Q: Which residue stands out at this binding site?

A: A tyrosine in one of the target's strands, which both chains of the starting antibody Fv touch. The target is a predicted enzyme related to lactoylglutathione lyase, from Pseudomonadota. All structures and binding changes here come from computation, not measurement.

Q: These are the starting sequences.

Target: MSQHEKLNYVEFGSTDLSATKAFFKAVFGWTFTDYGDQYTAFENQGLDGGFYQSDKVNTVENGGALLVLYSDSLAMTYDKVVNNGGTIVQDTFEFPGGYRFHFTEPSGNEFAVWSKTNS

Binder: VH: QVQLVQSGAEVKKPGASVKVSCKASGYSTLIFYYNWMRQAPGQGLEWMGWINDDDGSTTYADKFQGRVTFTLDTSISTAYMELSRLRSDDTAVYYCARSRAFSRFLPGIFFIWGQGTLVTVSS VL: DVVMTQSPLSLPVTLGQPASISCRSSQSLLDSNGNTYLHWYLQKPGQSPQLLIYLASARFSGVPDRFSGSGSGTDFTLKISRVEAEDVGVYYCMQSVQEPPTFGQGTKLEIK

Computed backbone of the complex, before any changes:
């Protein structure tokens, strides 16, 4: 249910929608609704959103927003990321409250994962 | 896949109103426009407007402004189109079709259509 | 409003032969995001329209690859490389670059 003036939807470009979908399915269990081969949508992952076919992707270096997922086991999620075609772009570091790493999914969009522990 | 199922055919007299329903199967948190089109016998398709299924906001084509009203019953996933002060030239098949709301990359693309509802206006 | 003009309005075709339908718009359908908002629908006899091609050239899910869309700006073409019996119906182009979305007059494809 939409709430007045709150974040509601997020969209990302992807250079390879099939690869992006496969990655988020394998690593995070996401499911997708396809609108042909040019757009796919996901639901209930903290926000609803979509990926559209594009040559441009979202990275922190290019001034893009960083979306951060939470994990109970940072090490397990890290391994799933690298084993399913993700690339680590900032290796695990400590911050007040926990640990975090950054990755790009196969299409190049940058995300982060954090956890309370480095295990 | 989602299906849109519309209410059955209607016969009306001039001056009356008609209300056509469009029920969506399945559940989604995504936001859609329910678009309404009509097709007079032997003629092409004409867009009448849309309703946003999240906030109930509407846009009506100029030709129908003042005669058409779109509403929702979100508890049963159903959109409604009501056309008042019917004339014989309102005889047409009326379609609902769904598009994505608020995606800048999919605007106005009708991915799924209802089966159509014939409305006949005769004296 | 954007005027959409289709030709031909009637298209008799021999099974297995190619078919081509033209659609012309009164103004450019190119959006600032780089996409062209021209779509093709098929209305088979007794059925509602169904989406075939969107964004000028992208085939929708389940649409056979014998259908292809092309064109840019104001001039667009739908091609069927080898017509099959199930392709009979009325083809409509539609623009959604601005409201109101508008349709062409339709092209009735028939097997002769």
């Amino acid at each position: 249910m939409s709430q007045h003036e709150k974040l509601n939807y997020v969209e990302f470009g992807s250079t390879d929608l099939s690869a992006t979908k496969a990655f988020f399915k394998a690593v995070f269990g996401w499911t997708f609704t396809d609108y042909g081969d040019q757009y796919t949508a996901f639901e209930n992952q903290g926000l609803d959103g979509g990926f559209y076919q594009s040559d441009k992707v979202n990275t922190v270096e290019n001034g893009g927003a960083l979306l951060v997922l939470y994990s109970d086991s940072l090490a397990m999620t890290y391994d799933k990321v690298v084993n399913n075609g993700g690339t680590i772009v900032q290796d695990t570091f400590e911050f007040p409250g926990g640990y975090r790493f950054h990755f790009t999914e196969p299409s190049g969009n940058e995300f982060a994962v954090w956890s309370k522990t480095n295990s | 896949q989602v299906q849109l199922v519309q209410s059955g055919a209607e016969v009306k007299k001039p001056g009356a109103s008609v209300k056509v329903s469009c029920k969506a199967s399945g559940y989604s948190t995504l936001i859609f426009y329910y678009n309404w089109m009509r097709q007079a016998p032997g003629q092409g398709l004409e867009w009448m407007g849309w309703i946003n299924d999240d906030d109930g906001s509407t846009t009506y084509a100029d030709k129908f402004q003042g005669r058409v009203t779109f509403t929702l019953d979100t508890s049963i996933s159903t959109a409604y189109m009501e056309l008042s002060r019917l004339r014989s030239d309102d005889t047409a098949v009326y379609y609902c079709a769904r598009s994505r709301a608020f995606s800048r990359f999919l605007p106005g693309i009708f991915f799924i259509w209802g089966q159509g509802t014939l409305v006949t206006v005769s004296s | 409003d954007v005027v959409m003009t289709q030709s031909p309005l009637s298209l008799p075709v021999t099974l297995g032969q190619p078919a081509s339908i033209s659609c012309r718009s009164s103004q450019s359908l190119l959006d600032s995001n780089g996409n062209t908002y021209l779509h093709w629908y098929l209305q088979k006899p007794g059925q509602s329209p169904q989406l075939l091609i969107y964004l000028a050239s992208a085939r929708f899910s389940g649409v056979p690859d014998r259908f292809s869309g092309s064109g840019s700006g104001t001039d667009f073409t739908l091609k069927i490389s080898r017509v099959e019996a199930e392709d009979v119906g009325v083809y409509y182009c539609m623009q959604s670059v601005q409201e109101p979305p508008t349709f062409g007059q339709g092209t009735k494809l028939e097997i002769k």

How do they fit together?

A: Binder residues carry HC for the heavy chain or LC for the light chain, and all others belong to the target. Numbering runs sequentially along each chain. That tyrosine is Y35, and the binder's CDR-H3 loop rests against it and against Y9, Y39 and Y52. CDR-H1 meets A41, E43 and D48, while the LC covers Y35 through Q38. Each candidate is built on the current lead and compared with it.

Q: Does LC F60H weaken or strengthen the grip on the target?

A: It weakens the predicted grip, so the swap is dropped. LC F60, in CDR-L2, lies against Y35 and G36, whereas the histidine candidate has no reliable modelled placement. A smaller, more polar ring may cover that patch less well.

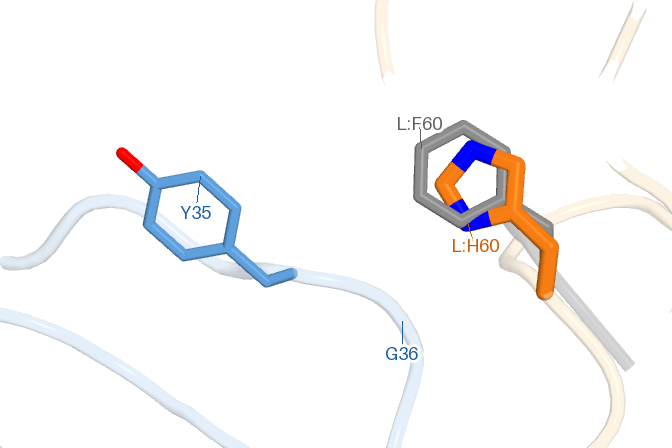
LC F60H is shown with target Y35 and G36, with the old side chain in gray, the new one in orange and target residues in blue. Throughout, dashed lines are the polar contacts of just the one model drawn; only those that persist from model to model count as bonds in the text.

Q: Is HC R100H + HC L106T worth pursuing for binding?

A: No, it is predicted to bind worse. In CDR-H3, HC R100 hydrogen-bonds to Y9 and leans on Y9 and Y35, while HC L106 touches Y35 and Y39. The new contacts are uncertain. Shorter side chains might leave these tyrosines less covered, but neither swap can be blamed alone.

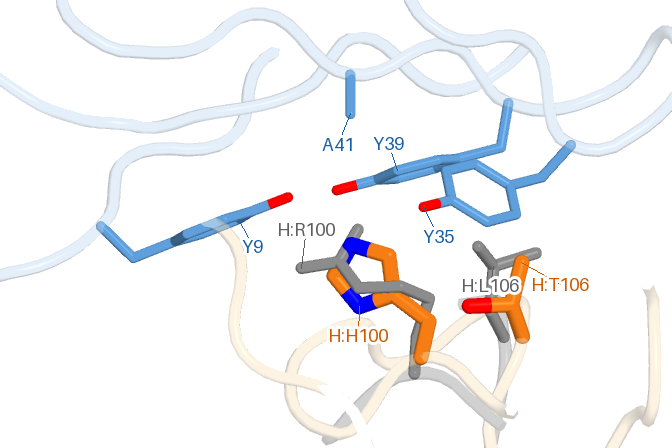
HC R100H + HC L106T is shown with target Y9, Y35, Y39 and A41.

Q: Does HC R104H alter how well the binder holds on?

A: Yes, the predicted hold becomes firmer, and this candidate becomes the current lead. The arginine, in CDR-H3, only grazes E11. Histidine hydrogen-bonds to E11, with a backbone hydrogen bond as well, and rests against Y52. A compact polar ring seems to fit here better than a long, positively charged chain, even beside an acidic residue.

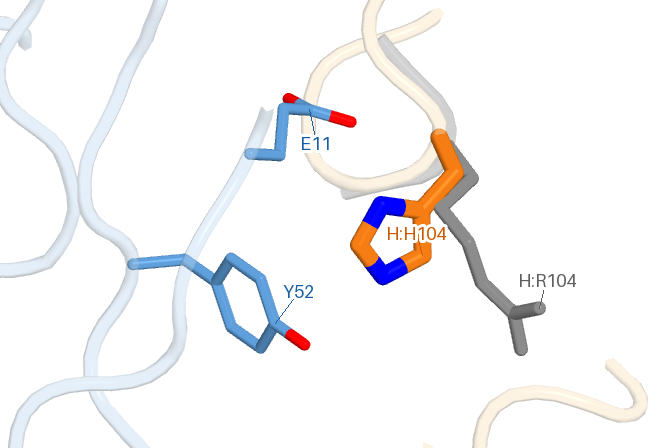
HC R104H is shown with target E11 and Y52.

Q: With HC D54Y + LC R59S, is binding increased, decreased or unchanged?

A: Greatly decreased, in the prediction. HC D54, in CDR-H2, hydrogen-bonds to S2, which tyrosine merely rests against. LC position 59, in CDR-L2, hardly reaches G36 and D37 with either side chain. Elsewhere, LC S61 gains a hydrogen bond to the G36 backbone, but LC Y54 loses its bond to the D37 backbone, LC F60 leaves G36 and HC L30 leaves A41. The interface appears to shift, and either swap could be responsible.

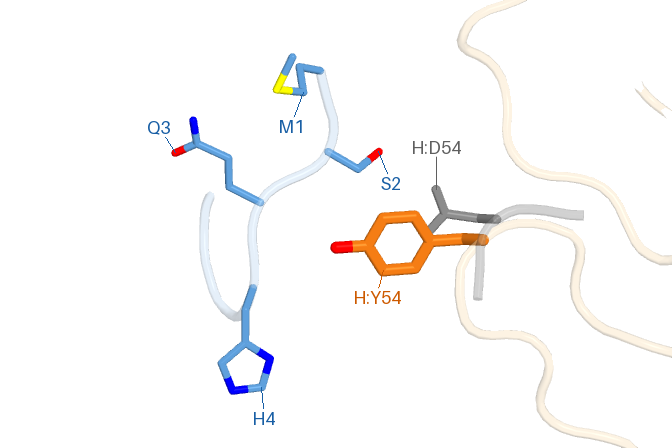
HC D54Y is shown with target M1, S2, Q3 and H4.

Q: What is the effect of LC N35F on binding?

A: Negative, as modelled. Neither side chain at this CDR-L1 position keeps steady contact with the target. Even so, HC S103 and HC H104 each lose a hydrogen bond to E11, and HC F105 parts from Y52. The effect is presumably indirect, perhaps through the positioning of CDR-H3.

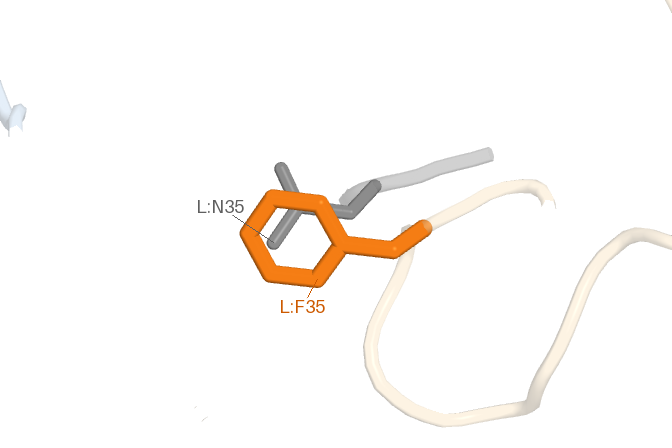
LC N35F is shown with no target residue close enough to draw.

Q: Is the binder improved by HC F32M + HC S103G?

A: It appears not; predicted binding worsens. HC position 32, in CDR-H1, only skims Y35 before and after. In CDR-H3, glycine removes the hydrogen bond from HC S103 to E11. HC F102 gains contact with Y9, but HC H104 loses a bond to E11, HC F105 leaves Y52 and LC A58 leaves Q38. Glycine may loosen the loop, though the pair does not isolate that effect.

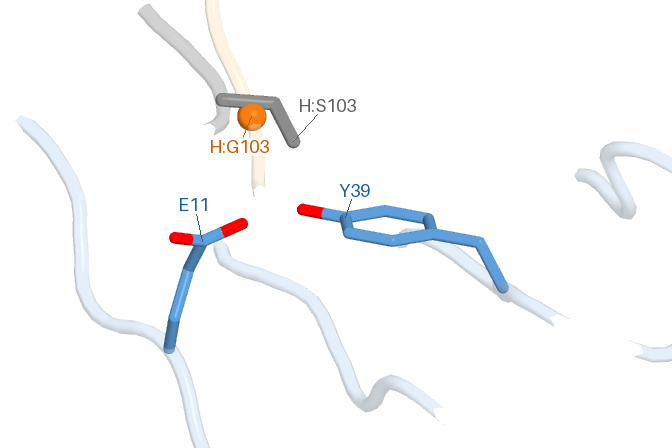
HC S103G is shown with target E11 and Y39.

Q: Does HC F105R + HC F111L weaken or strengthen the grip?

A: It sharply weakens the computed grip. Both rings belong to CDR-H3, where HC F105 lies against Q38, Y39 and Y52, and HC F111 against Y35. The candidate cannot be placed with confidence. Losing aromatic surfaces that suit the target's tyrosines is a plausible cause, with each swap's share unknown.

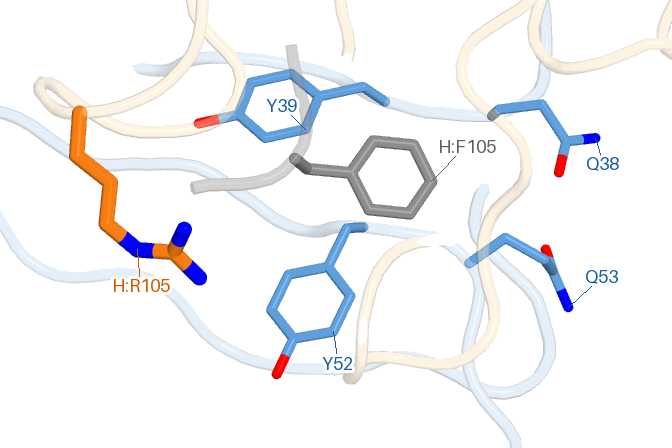
HC F105R, laid onto the earlier design's pose, is shown with target Q38, Y39, Y52 and Q53.

Q: Is HC L30D + HC F102S worth pursuing?

A: No, it is expected to bind worse. HC L30, in CDR-H1, nestles against A41, E43 and D48. Aspartate puts a negative charge near D48, which probably repels it. In CDR-H3, HC F102 only brushes N8, Y9 and E11, while serine settles against Y9. HC S103 gains contact with Y39, but HC H104 loses Y52 and a hydrogen bond to E11, so repulsion may be only part of the cause.

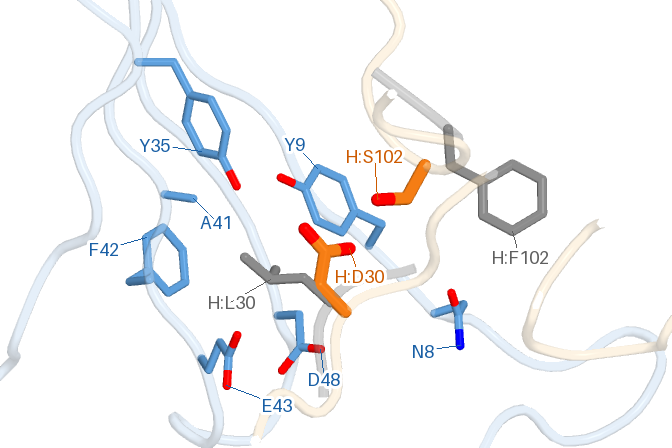
HC L30D + HC F102S is shown with target N8, Y9, A41, E43 and D48 among its neighbors.

Q: Does HC L30F alter how well the binder holds on?

A: Yes, the predicted hold is greatly reduced. Phenylalanine keeps leucine's contacts with A41, E43 and D48 and adds F42, while HC R100 gains a hydrogen bond to Y35. These contacts do not explain the drop. The ring's shape may fit poorly despite touching more of the target.

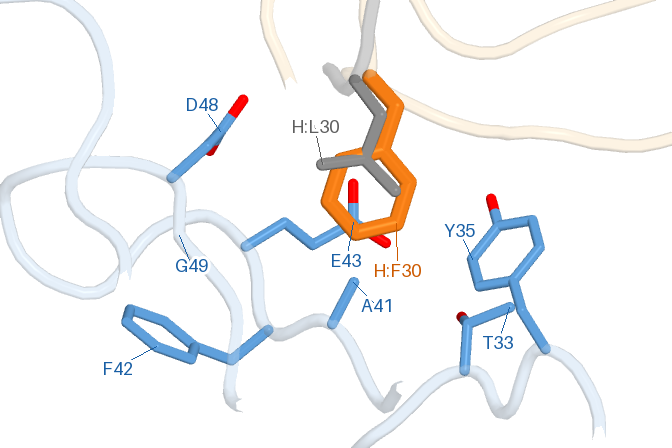
HC L30F is shown with nearby target residues, including Y35, A41, F42, E43 and D48.

Q: With HC H104F + HC F105T, is binding increased, decreased or unchanged?

A: Predicted binding is much decreased. In the current lead, HC H104 bonds to E11 and touches Y52, and HC F105 covers Q38, Y39 and Y52. No dependable arrangement emerges for the candidate. Phenylalanine lacks histidine's hydrogen-bonding nitrogens and threonine lacks a broad ring, so either loss could matter.

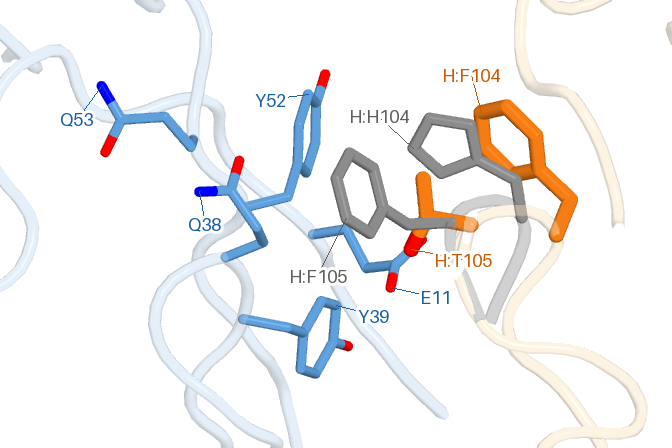
HC H104F + HC F105T is shown with target E11, Q38, Y39, Y52 and Q53.

Q: What is the effect of HC F102T?

A: Negative, and strongly so in the prediction. The phenylalanine makes only glancing contact with N8, Y9 and E11, yet with threonine the binder's placement becomes uncertain. Such light contacts do not account for the result. Threonine branches close to the backbone, which might disturb the loop's shape.

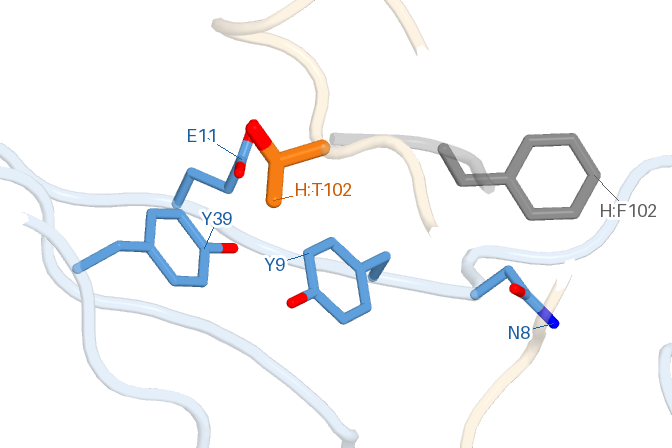
HC F102T, laid onto the earlier design's pose, is shown with target N8, Y9, E11 and Y39.

Q: Is the binder improved by HC I31W + LC R59S?

A: It appears not; modelled binding is far worse. HC I31, in CDR-H1, scarcely reaches S2 and N8, and LC R59 only skims G36 and D37. The new complex is too uncertain to supply an explanation. Tryptophan may be too bulky, but LC R59S also appears in an earlier poor candidate and could contribute.

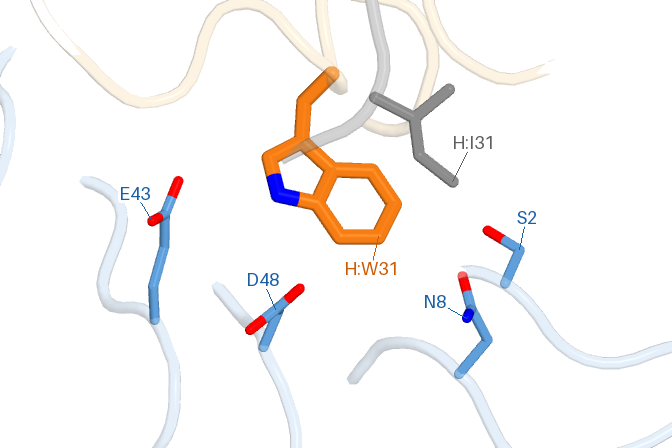
HC I31W is shown with target S2, N8, E43 and D48.

Q: Does HC L30P weaken or strengthen the grip?

A: It greatly weakens the expected grip. Leucine's fit against A41, E43 and D48 gives way to a complex with no trustworthy arrangement. Proline restricts the backbone and lacks an amide hydrogen, so it may distort CDR-H1 while also reaching less far.

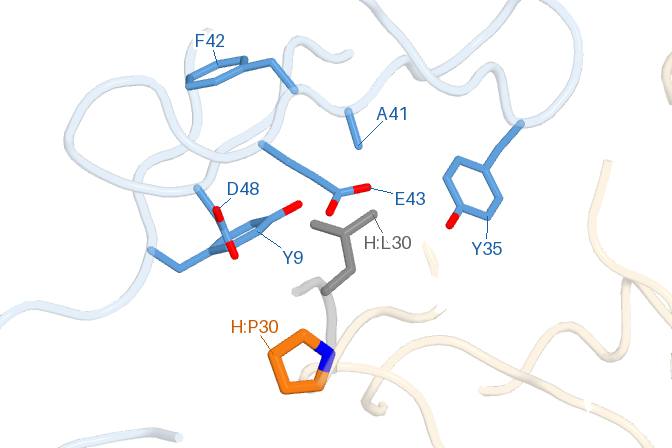
HC L30P, laid onto the earlier design's pose, is shown with target residues including A41, E43 and D48.

Q: Is HC R100I + HC F102Q worth pursuing?

A: Yes, it is predicted to bind better, and both swaps join HC R104H in the current lead. Glutamine hydrogen-bonds to N8 and rests on Y9, both of which phenylalanine only brushes. Isoleucine gives up arginine's contacts with Y9 and hardly reaches Y35. HC S103 also gains contact with Y39, while HC L30 leaves A41. Glutamine's amide may outweigh the losses, but the swaps are not assessed separately.

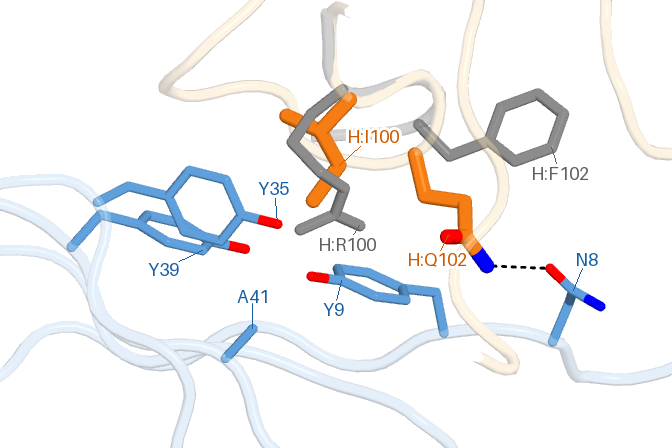
HC R100I + HC F102Q is shown with target N8, Y9, Y35, Y39 and A41.

Q: Does HC I100R + LC A58H alter how well the binder holds on?

A: Yes, the predicted hold becomes firmer, making this the current lead. The restored arginine hydrogen-bonds to Y9 and lies along Y35. In CDR-L2, histidine keeps alanine's contact with Q38 and adds a hydrogen bond to it. HC L30 also regains A41. Both new side chains combine close contact with a polar bond, so either or both could supply the gain.

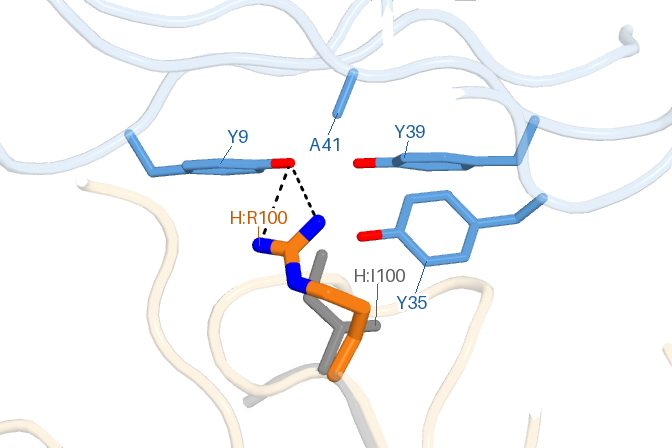
HC I100R is shown with target Y9, Y35, Y39 and A41.

Q: With HC S103M, is binding increased, decreased or unchanged?

A: Decreased, as computed. In the current lead, serine hydrogen-bonds to E11 and Y39 and sits against Y39. Methionine touches Y35 and Y39 but forms neither bond, and HC L106 loses contact with Y35. The larger, nonpolar side chain may be displacing its neighbor as well as sacrificing the bonds.

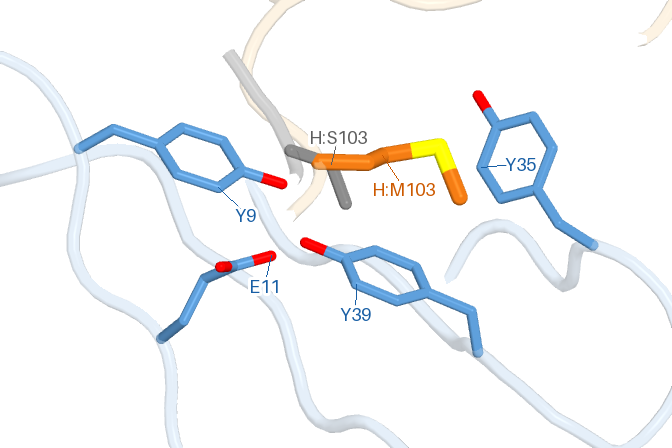
HC S103M is shown with target Y9, E11, Y35 and Y39.

Q: What is the effect of HC S103A?

A: Negative, by prediction. Alanine still touches Y39, but serine's hydrogen bonds to E11 and Y39 vanish, and HC H104 loses a bond to E11. Since alanine is serine without the hydroxyl, that group seems to matter beyond small size alone.

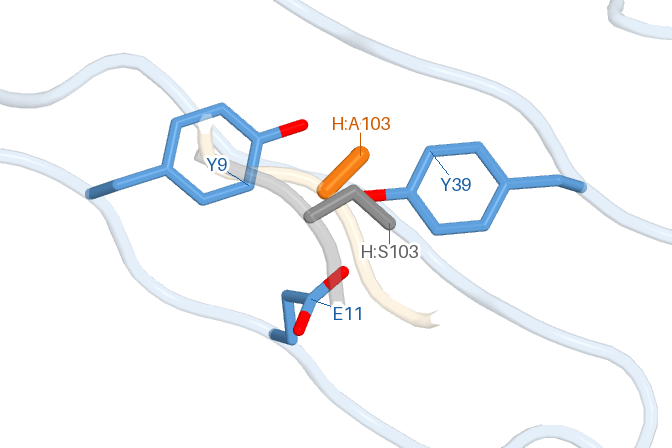
HC S103A is shown with target Y9, E11 and Y39.

Q: Which design ranks highest overall?

A: The one carrying HC F102Q + HC R104H + LC A58H, with HC R100 as it is at the start. It is predicted to bind far better than the starting design, and its interface is modelled with confidence.

Its sequence: VH: QVQLVQSGAEVKKPGASVKVSCKASGYSTLIFYYNWMRQAPGQGLEWMGWINDDDGSTTYADKFQGRVTFTLDTSISTAYMELSRLRSDDTAVYYCARSRAQSHFLPGIFFIWGQGTLVTVSS VL: DVVMTQSPLSLPVTLGQPASISCRSSQSLLDSNGNTYLHWYLQKPGQSPQLLIYLASHRFSGVPDRFSGSGSGTDFTLKISRVEAEDVGVYYCMQSVQEPPTFGQGTKLEIK

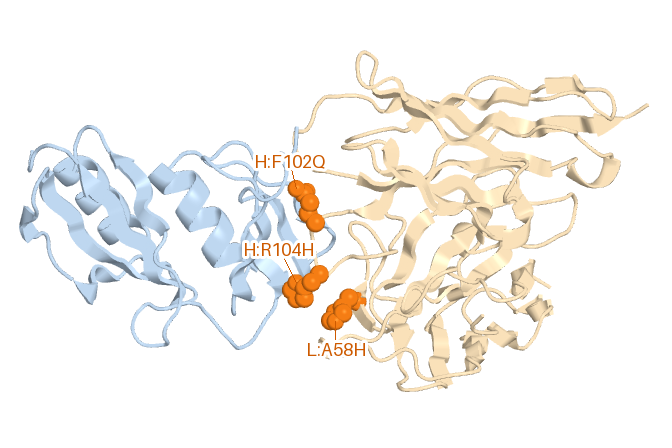
The whole final complex is shown with the target in pale blue, the binder in pale orange and the side chains that differ from the start as orange spheres.

Q: What does this target want from a binder?

A: The predictions favor a CDR-H3 with well-placed polar groups: HC R100 for Y9, HC Q102 for N8, the small hydroxyl of HC S103 for E11 and Y39, and the polar ring of HC H104 for E11 and Y52. Single swaps support the last two most directly.

Around these, they favor aromatic or nonpolar cover for Y35, Y39 and Y52, from HC F105, HC L106, HC F111 and LC F60, though only LC F60 is changed alone. Leucine suits HC position 30, beside the hydrogen bonds of HC S28 and HC T29 to the acidic E43 and D48 patch. The favored design also bonds to S2 through HC D54, to Q38 through LC H58, and to the backbone of Y35, D37 and Q38 through LC Y54.

The predictions argue against phenylalanine, proline and probably negative charge at HC position 30, against threonine at HC position 102, and against removing the HC S103 hydroxyl or the rings that cover the tyrosines. They also suggest caution with residues that seem idle, such as LC N35, and with assuming that extra contact means better binding.